Researcher: The target is a STAS domain-containing protein from Streptomyces: MHGEQETFQLTKPVDGALVLTVVGEVDVDDGEAAQEMANRVCRGDQRLSVVDLSRTTFMSSDFLNVLLRLYHHHRNHERRLVFVLPGGAALTPLQVTGLDAVLTTAPDLESALAF

The starting design is an 82-residue minibinder: MSEKEKALFRAILIGLLEGGMEGGLRAAIEVRKEAEPEEVKYALKYLKRSSKDYPKYRKYVERLLKGEDPEEVEEEFEEEIQ

Predicted starting complex, target first:
């Protein structure tokens, strides 16, 4: 059970930007929700998408595929996508796959929104 | 995590991404032939949370974690899937 806080939160803190915030652990049980969030981000008309992983503590391989889907979609549609990366152990899958070097990143959400 | 541990995790994670749990297990078996169980402990535990298919492969992954001979694990896995 994921407790009281939603694992995925979708917000529009400023005009033209959509933020997908990911909190806690994203495992196999979250797969359908993760894909639905990606669907909503991809279908949106925002100029900037932000994926905020700063409070993410674990990412399954299925979720890495969701992040890749978001990356390829935004690249193919020339839409800006910025990631705030997680710390600690959650960063490791991104590091070993090299995704941390491929993704456009910012140190925090405030910085990401300035893109 | 050491550079060796990261490389071993990369191999298993790539296997998992390309071939699901079967791909992850095959990569895990191969890396265990040249690495100690402790060096791949994180990677093997990661498999547990990464696929709905994990229960079908649990016994093999756990044997690799315990330090059992990866060639014996491989032979028995190949026999089961035939």
């Amino acid at each position: 059970m994921h407790g009281e806080q939603e694992t995925f939160q979708l917000t529009k803190p400023v005009d033209g930007a959509l933020v997908l915030t990911v909190v806690g652990e994203v495992d196999v049980d979250d797969g359908e929700a993760a894909q639905e969030m990606a669907n909503r981000v991809c279908r949106g008309d925002q100029r900037l998408s932000v994926v905020d992983l700063s409070r993410t503590t674990f990412m399954s391989s299925d979720f890495l595929n969701v992040l890749l889907r978001l990356y390829h979609h935004h690249r193919n549609h020339e839409r800006r996508l910025v990631f705030v990366l997680p710390g600690g152990a959650a960063l490791t899958p991104l590091q070993v796959t090299g995704l941390d070097a491929v993704l456009t990143t910012a140190p925090d959400l405030e910085s990401a929104l300035a893109f | 995590m050491s550079e060796k541990e990261k490389a071993l995790f990369r191999a298993i994670l790539i296997g998992l991404l390309e071939g699901g749990m079967e791909g992850g297990l095959r990569a895990a078996i191969e890396v265990r032939k040249e690495a100690e169980p402790e060096e791949v402990k994180y990677a093997l535990k990661y498999l547990k949370r990464s696929s709905k298919d994990y229960p079908k492969y649990r016994k093999y992954v756990e044997r690799l974690l315990k330090g059992e001979d990866p060639e014996e694990v491989e032979e028995e896995f190949e026999e089961e899937i035939q």

Where do they meet?

Modeller: All structures and binding outcomes here are computed, not measured. The binder's first helix lays Phe9, Arg10 and Leu13 across a largely nonpolar target patch of Leu64, Thr92, Pro93, Val96 and Thr97. Its third helix brings Tyr46 against target residues Phe58 through Ser61, and Arg49 to an acidic target loop carrying Glu25, Asp27 and Asp29.

Researcher: Binder Leu16 rests against target Ser61. What is the expected affinity change for Leu16 to Met?

Modeller: A decrease, so the start remains the working design. Methionine still reaches Ser61, but binder Met1 loses target Thr92, and binder Tyr46 stops packing against target Met59. The longer side chain may shift the fit.

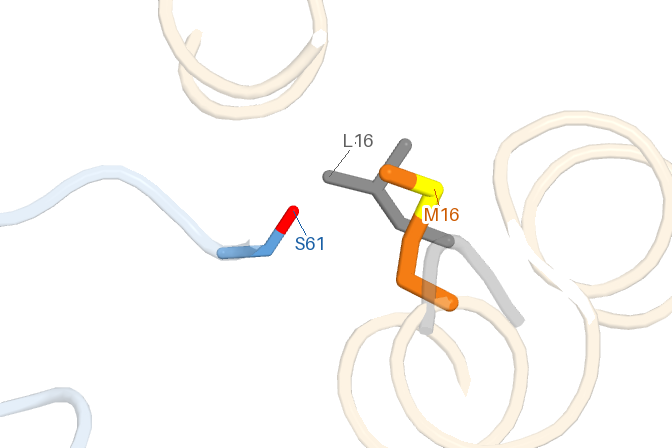
Binder Leu16 to Met beside target Ser61, with the old side chain gray, the new one orange and the target blue. Throughout, dashed lines are the polar contacts of just the one model drawn; some don't hold up in repeat predictions, and the text doesn't count them.

Researcher: Binder Phe9 covers target Thr92, Pro93 and Val96. What does Phe9 to Thr do to the interaction?

Modeller: It is predicted to loosen it. Threonine only grazes Thr92 and is probably too small to cover this patch. Binder Tyr46 also loses its hydrogen bond to target Met59, and new contacts elsewhere don't compensate.

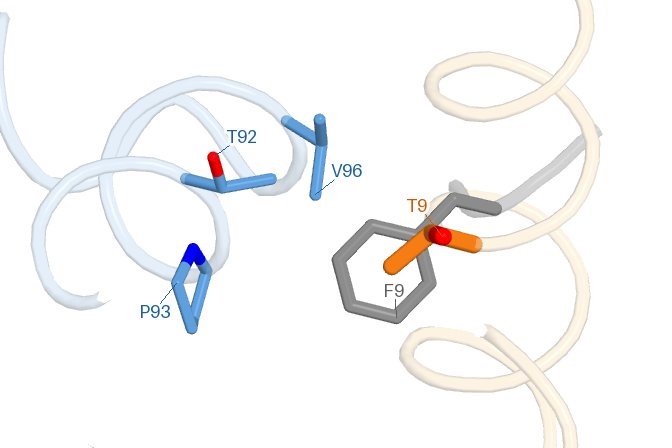
Binder Phe9 to Thr, with target Thr92, Pro93 and Val96.

Researcher: Binder Arg10 lies against target Val96 and hydrogen-bonds to its backbone, while Arg49 forms salt bridges with target Glu25 and Asp27. Is binding better after Phe9 to Met, Arg10 to Trp and Arg49 to Tyr?

Modeller: No, it is predicted to be far worse, with no reliable placement on the target. Tyrosine cannot replace those salt bridges, though any of the three mutations could be responsible.

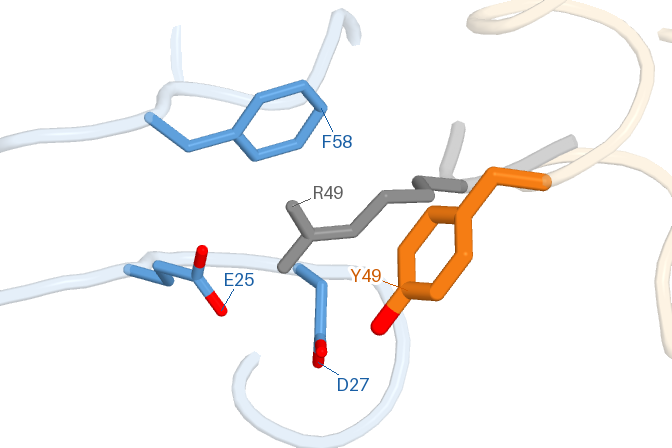
Binder Arg49 to Tyr, overlaid on the earlier pose, with target Glu25, Asp27 and Phe58.

Researcher: Binder Leu16 and Leu17 touch target Ser61, and Tyr42 brushes target Ala89. Suppose I introduce Leu16 to Arg, Leu17 to Asp and Tyr42 to Ile. What happens?

Modeller: Predicted binding falls sharply, and the complex becomes uncertain. Partly burying charges where two leucines sat may be costly.

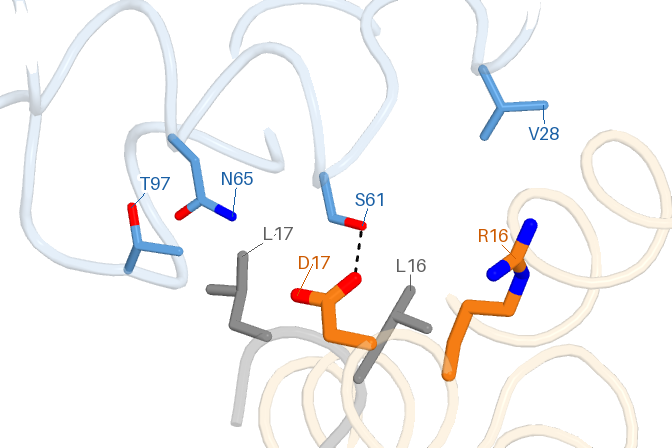
Binder Leu17 to Asp and Leu16 to Arg, with target Val28, Ser61, Asn65 and Thr97.

Researcher: Binder Ser50 only skims target Val28, Ser60, Ser61 and Asp62. What affinity change is expected for Ser50 to Asn?

Modeller: An increase, and this candidate becomes the working design. Asn50 packs against Ser60 and hydrogen-bonds to both the backbone and side chain of Ser61. Its amide seems to span a gap that serine couldn't. Binder Tyr42 gains a hydrogen bond to the backbone of target Ala89. Binder Lys52 forms a salt bridge with target Asp29, although binder Asp53 now sits near that same negative charge.

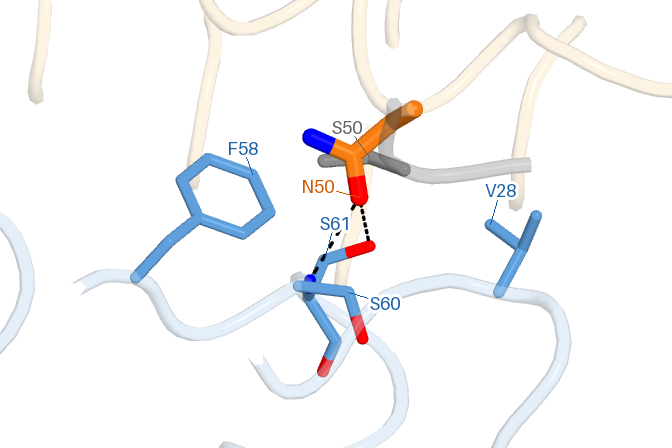
Binder Ser50 to Asn, with target Val28, Phe58, Ser60 and Ser61.

Researcher: Binder Gly15, Met21 and Glu39 make no lasting target contact. Say what Gly15 to Ala, Met21 to Ile and Glu39 to Asp do to the interaction.

Modeller: They tighten it in the prediction, and all three are carried forward. None of the new residues engages the target, so their contacts don't explain the gain. Elsewhere, binder Leu17 picks up target Leu64, and binder Tyr46 lets go of target Pro93. Alanine may steady the first helix, but its effect isn't isolated.

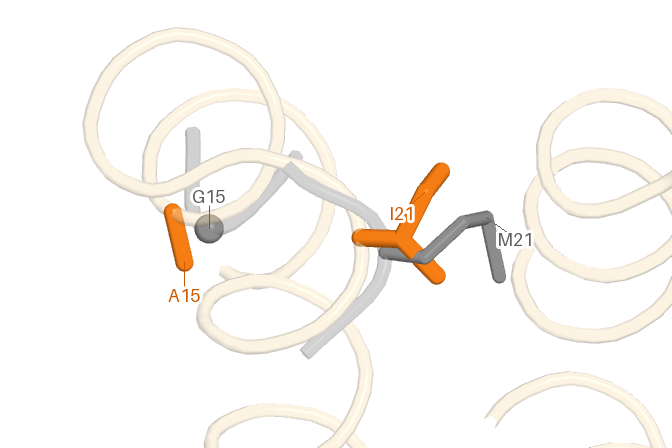
Binder Gly15 to Ala and Met21 to Ile, with no target residue near enough to draw.

Researcher: In this working design, Leu16 still touches target Ser61. Is binding better after Leu16 to Met here?

Modeller: No, the prediction is much worse. Methionine hardly reaches Ser61. Its flexibility may cost some packing here, though that seems little to explain so large a drop.

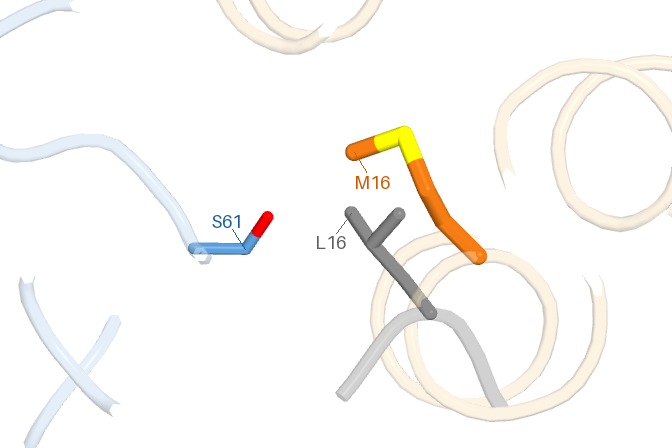
Binder Leu16 to Met, with target Ser61.

Researcher: Binder Leu13 nestles among target Leu64, Pro93 and Thr97, while binder Gly23 is off the interface. What happens if I combine Leu13 to Ala, Leu16 to Met and Gly23 to Ala?

Modeller: Modelled binding drops steeply, and no convincing pose emerges. Shortening Leu13 could leave a hollow, but the methionine may contribute too.

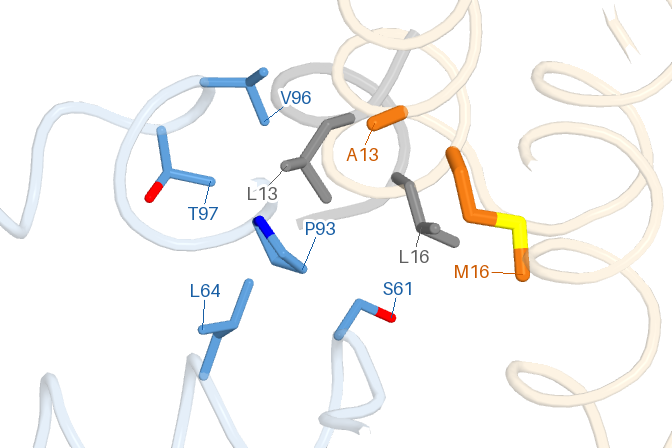
Binder Leu13 to Ala and Leu16 to Met, with target Ser61, Leu64, Pro93 and Thr97.

Researcher: Binder Leu8 and Glu79 have no steady target partners. What is the expected affinity change for Leu8 to Ala, Leu13 to Ala and Glu79 to Lys?

Modeller: A large decrease, with the binder's position unresolved. Only Leu13 was at the interface, making its loss the likeliest cause.

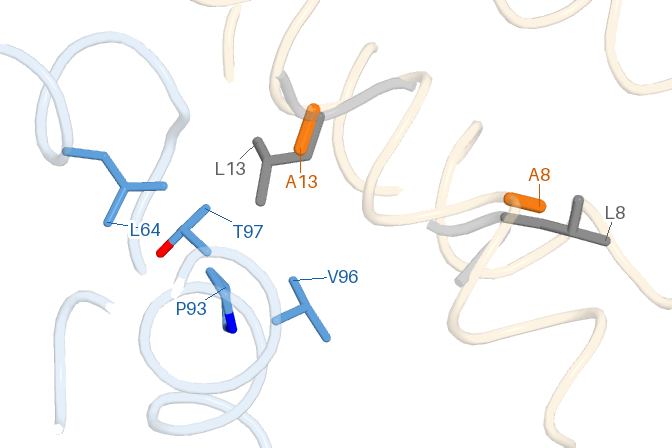
Binder Leu13 to Ala and Leu8 to Ala, overlaid on the earlier pose, with target Leu64, Pro93, Val96 and Thr97.

Researcher: What does Leu13 to Ala alone do to the interaction?

Modeller: It greatly loosens the modelled interaction. Alanine loses target Leu64, Pro93 and Thr97 and merely brushes target Val96, which binder Lys6 no longer touches. This mutation is enough by itself, probably because a methyl group cannot fill the space leucine occupied.

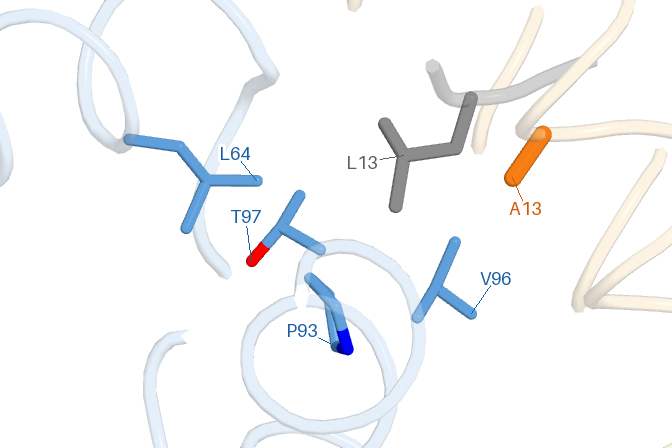
Binder Leu13 to Ala, with target Leu64, Pro93, Val96 and Thr97.

Researcher: Binder Tyr46 lies against target Phe58 and hydrogen-bonds to the target backbone at Met59 and Ser61. Binder Lys52 meets target Val28 and Asp29. Is binding better after Leu16 to Arg, Tyr46 to Lys and Lys52 to Thr?

Modeller: No, it is computed to be far worse, without a dependable pose. Losing both an aromatic ring and a salt bridge is a plausible reason.

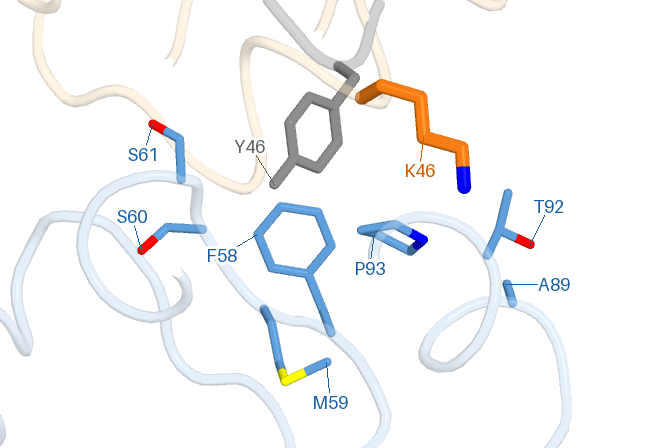
Binder Tyr46 to Lys, overlaid on the earlier pose, with target Phe58, Met59, Ser61 and Pro93.

Researcher: Suppose I introduce Arg10 to Phe, Leu13 to Ile and Lys52 to Tyr, at two positions on the nonpolar patch and one on the acidic loop. What happens?

Modeller: Predicted binding decreases greatly. Phe10 touches target Val96 and Thr97 but lacks arginine's hydrogen bond. Ile13 keeps target Pro93 and Thr97 but misses Leu64. Tyr52 only grazes target Val28, with no salt bridge. Binder Met1, Lys6 and Phe9 also lose contacts. Nonpolar bulk apparently doesn't replace shape and polar pairing.

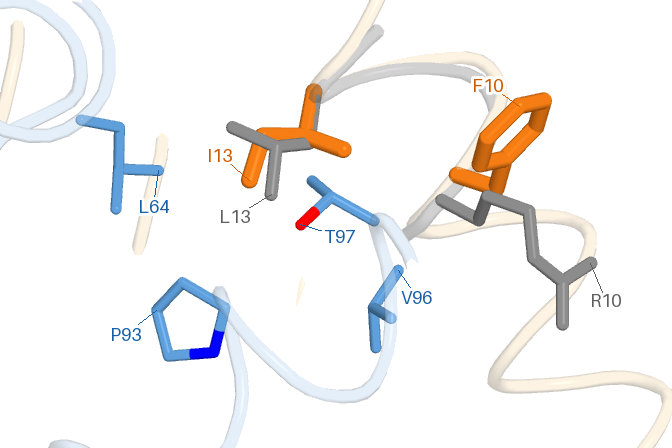
Binder Leu13 to Ile and Arg10 to Phe, with target Leu64, Pro93, Val96 and Thr97.

Researcher: Binder Arg49 leans on target Phe58 besides making its salt bridges, and binder Asp53 sits near target Asp29. What affinity change is expected for Leu16 to Tyr, Arg49 to Lys and Asp53 to Phe?

Modeller: A large decrease, with no well-defined complex. Lysine keeps the charge but may not bridge the acids as arginine does. Either new ring could also be at fault.

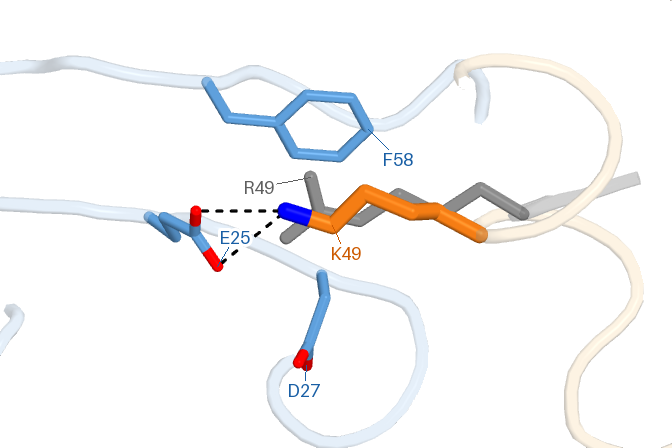
Binder Arg49 to Lys, with target Glu25, Asp27 and Phe58.

Researcher: Binder Leu13 and Leu17 both touch target Leu64, and Tyr46 meets target Phe58. Say what Leu13 to Phe, Leu17 to Phe and Tyr46 to Gln do.

Modeller: They are predicted to loosen the interaction severely, leaving the pose in doubt. The phenylalanines may crowd the interface, while glutamine gives up tyrosine's ring.

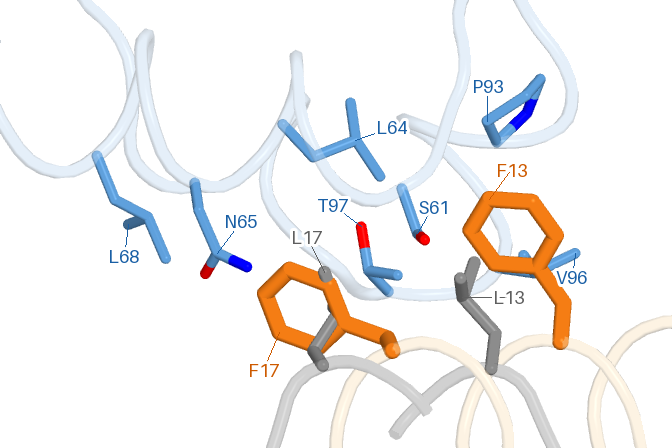
Binder Leu13 to Phe and Leu17 to Phe, with target Ser61, Leu64, Asn65, Pro93 and Thr97.

Researcher: Is binding better after Phe9 to Asn and Leu13 to Tyr, both facing the nonpolar patch, plus Arg49 to Tyr at the acidic loop?

Modeller: No, it is expected to be much worse, and the binder has no settled position. The likely cause is disturbing nonpolar packing and charge pairing at once.

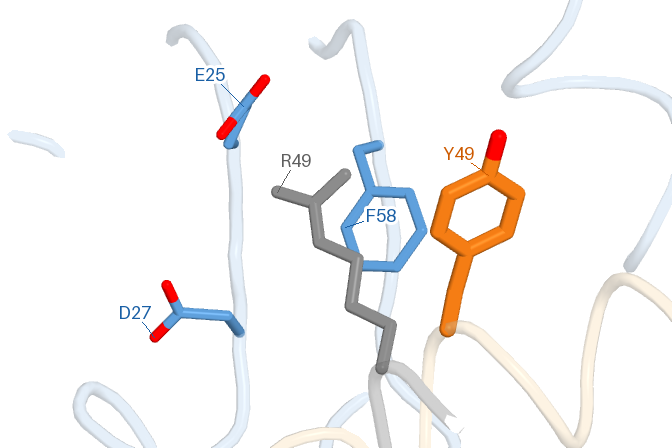
Binder Arg49 to Tyr, with target Glu25, Asp27 and Phe58.

Researcher: In the working design, Leu16 touches target Ser61, Gly23 has no partner and Asp53 faces target Asp29. What happens with Leu16 to Met, Gly23 to Ala and Asp53 to Asn?

Modeller: Predicted binding increases, giving a new working design. Asn53 hydrogen-bonds to Asp29, and Met16 rests on Ser61. Binder Leu17 gains packing and a backbone hydrogen bond with target Asn65, and binder Tyr42 meets target Thr92. Relief of charge repulsion is a plausible reason, especially as Met16 alone fared worse in earlier designs, but no candidate isolates Asn53.

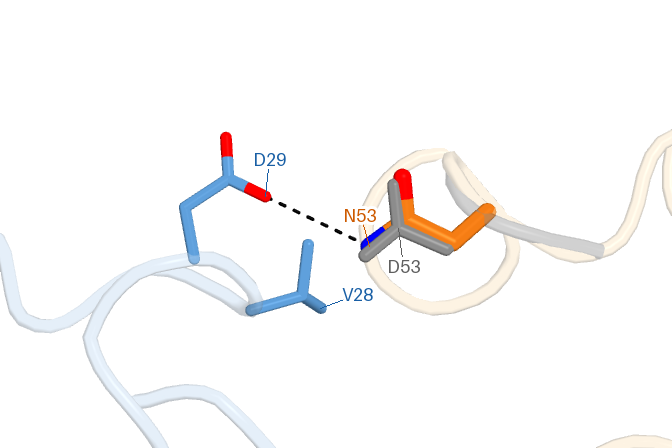
Binder Asp53 to Asn, with target Val28 and Asp29.

Researcher: Binder Phe9 and Arg10 share target Val96, and Tyr46 now touches target Pro93 as well as Phe58. What is the expected affinity change for Phe9 to Trp, Arg10 to Gln and Tyr46 to Asn?

Modeller: A large decrease, with no trustworthy arrangement. Asparagine is probably too short to reproduce tyrosine's contacts, though the other mutations may matter as much.

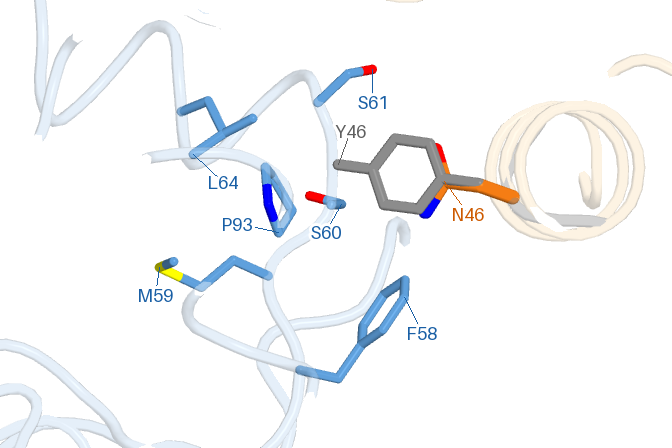
Binder Tyr46 to Asn, overlaid on the earlier pose, with target Phe58, Met59, Ser61 and Pro93.

Researcher: Binder Phe9 covers the nonpolar patch, Asn50 bonds to target Ser61, and Lys52 pairs with target Asp29. What do Phe9 to Glu, Asn50 to His and Lys52 to Gln do to the interaction?

Modeller: They weaken it greatly in the prediction, and the binder cannot be placed with confidence. A charge on the nonpolar patch and disrupted polar pairs could both contribute.

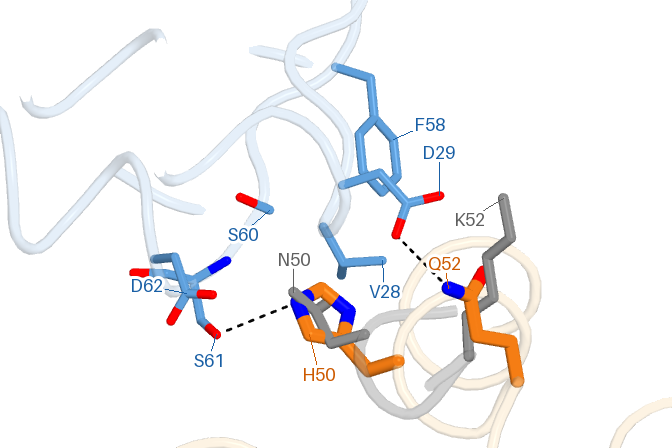
Binder Asn50 to His and Lys52 to Gln, with target Val28, Asp29, Ser60 and Ser61.

Researcher: Which design is best overall?

Modeller: The working design, with this sequence: MSEKEKALFRAILIAMLEGGIEAGLRAAIEVRKEAEPEDVKYALKYLKRNSKNYPKYRKYVERLLKGEDPEEVEEEFEEEIQ

It carries Gly15 to Ala, Leu16 to Met, Met21 to Ile, Gly23 to Ala, Glu39 to Asp, Ser50 to Asn and Asp53 to Asn. It is predicted to bind far better than the start, with a confidently modelled interface.

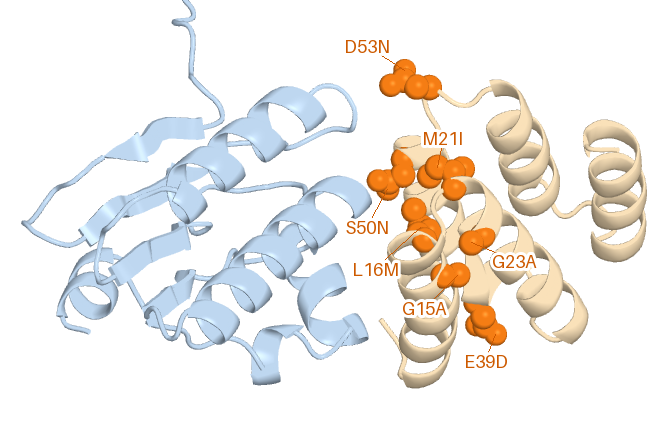
The final complex, with the target pale blue, the binder pale orange and side chains that differ from the start as orange spheres.

Researcher: What does this target want from a binder?

Modeller: The predictions favor binder Phe9 and Leu13 on the nonpolar patch, with Arg10 bonding to the backbone of target Val96 and Leu17 against target Leu64. Along target Phe58 through Ser61, they favor tyrosine at binder position 46 and asparagine at 50, which combine packing with hydrogen bonds. At the acidic loop, they favor binder Arg49 by target Glu25, and binder Lys52 and a neutral Asn53 by target Asp29.

Single mutations support the choices at binder positions 9, 13 and 50, while the rest are inferred from contacts and combined changes. Methionine at 16 appears in an improved candidate only alongside other mutations. The predictions argue against shrinking Phe9 or Leu13 and, less directly, against putting charges at 9, 16 or 17, forcing a ring into 13, or replacing Tyr46, Arg49 or Lys52.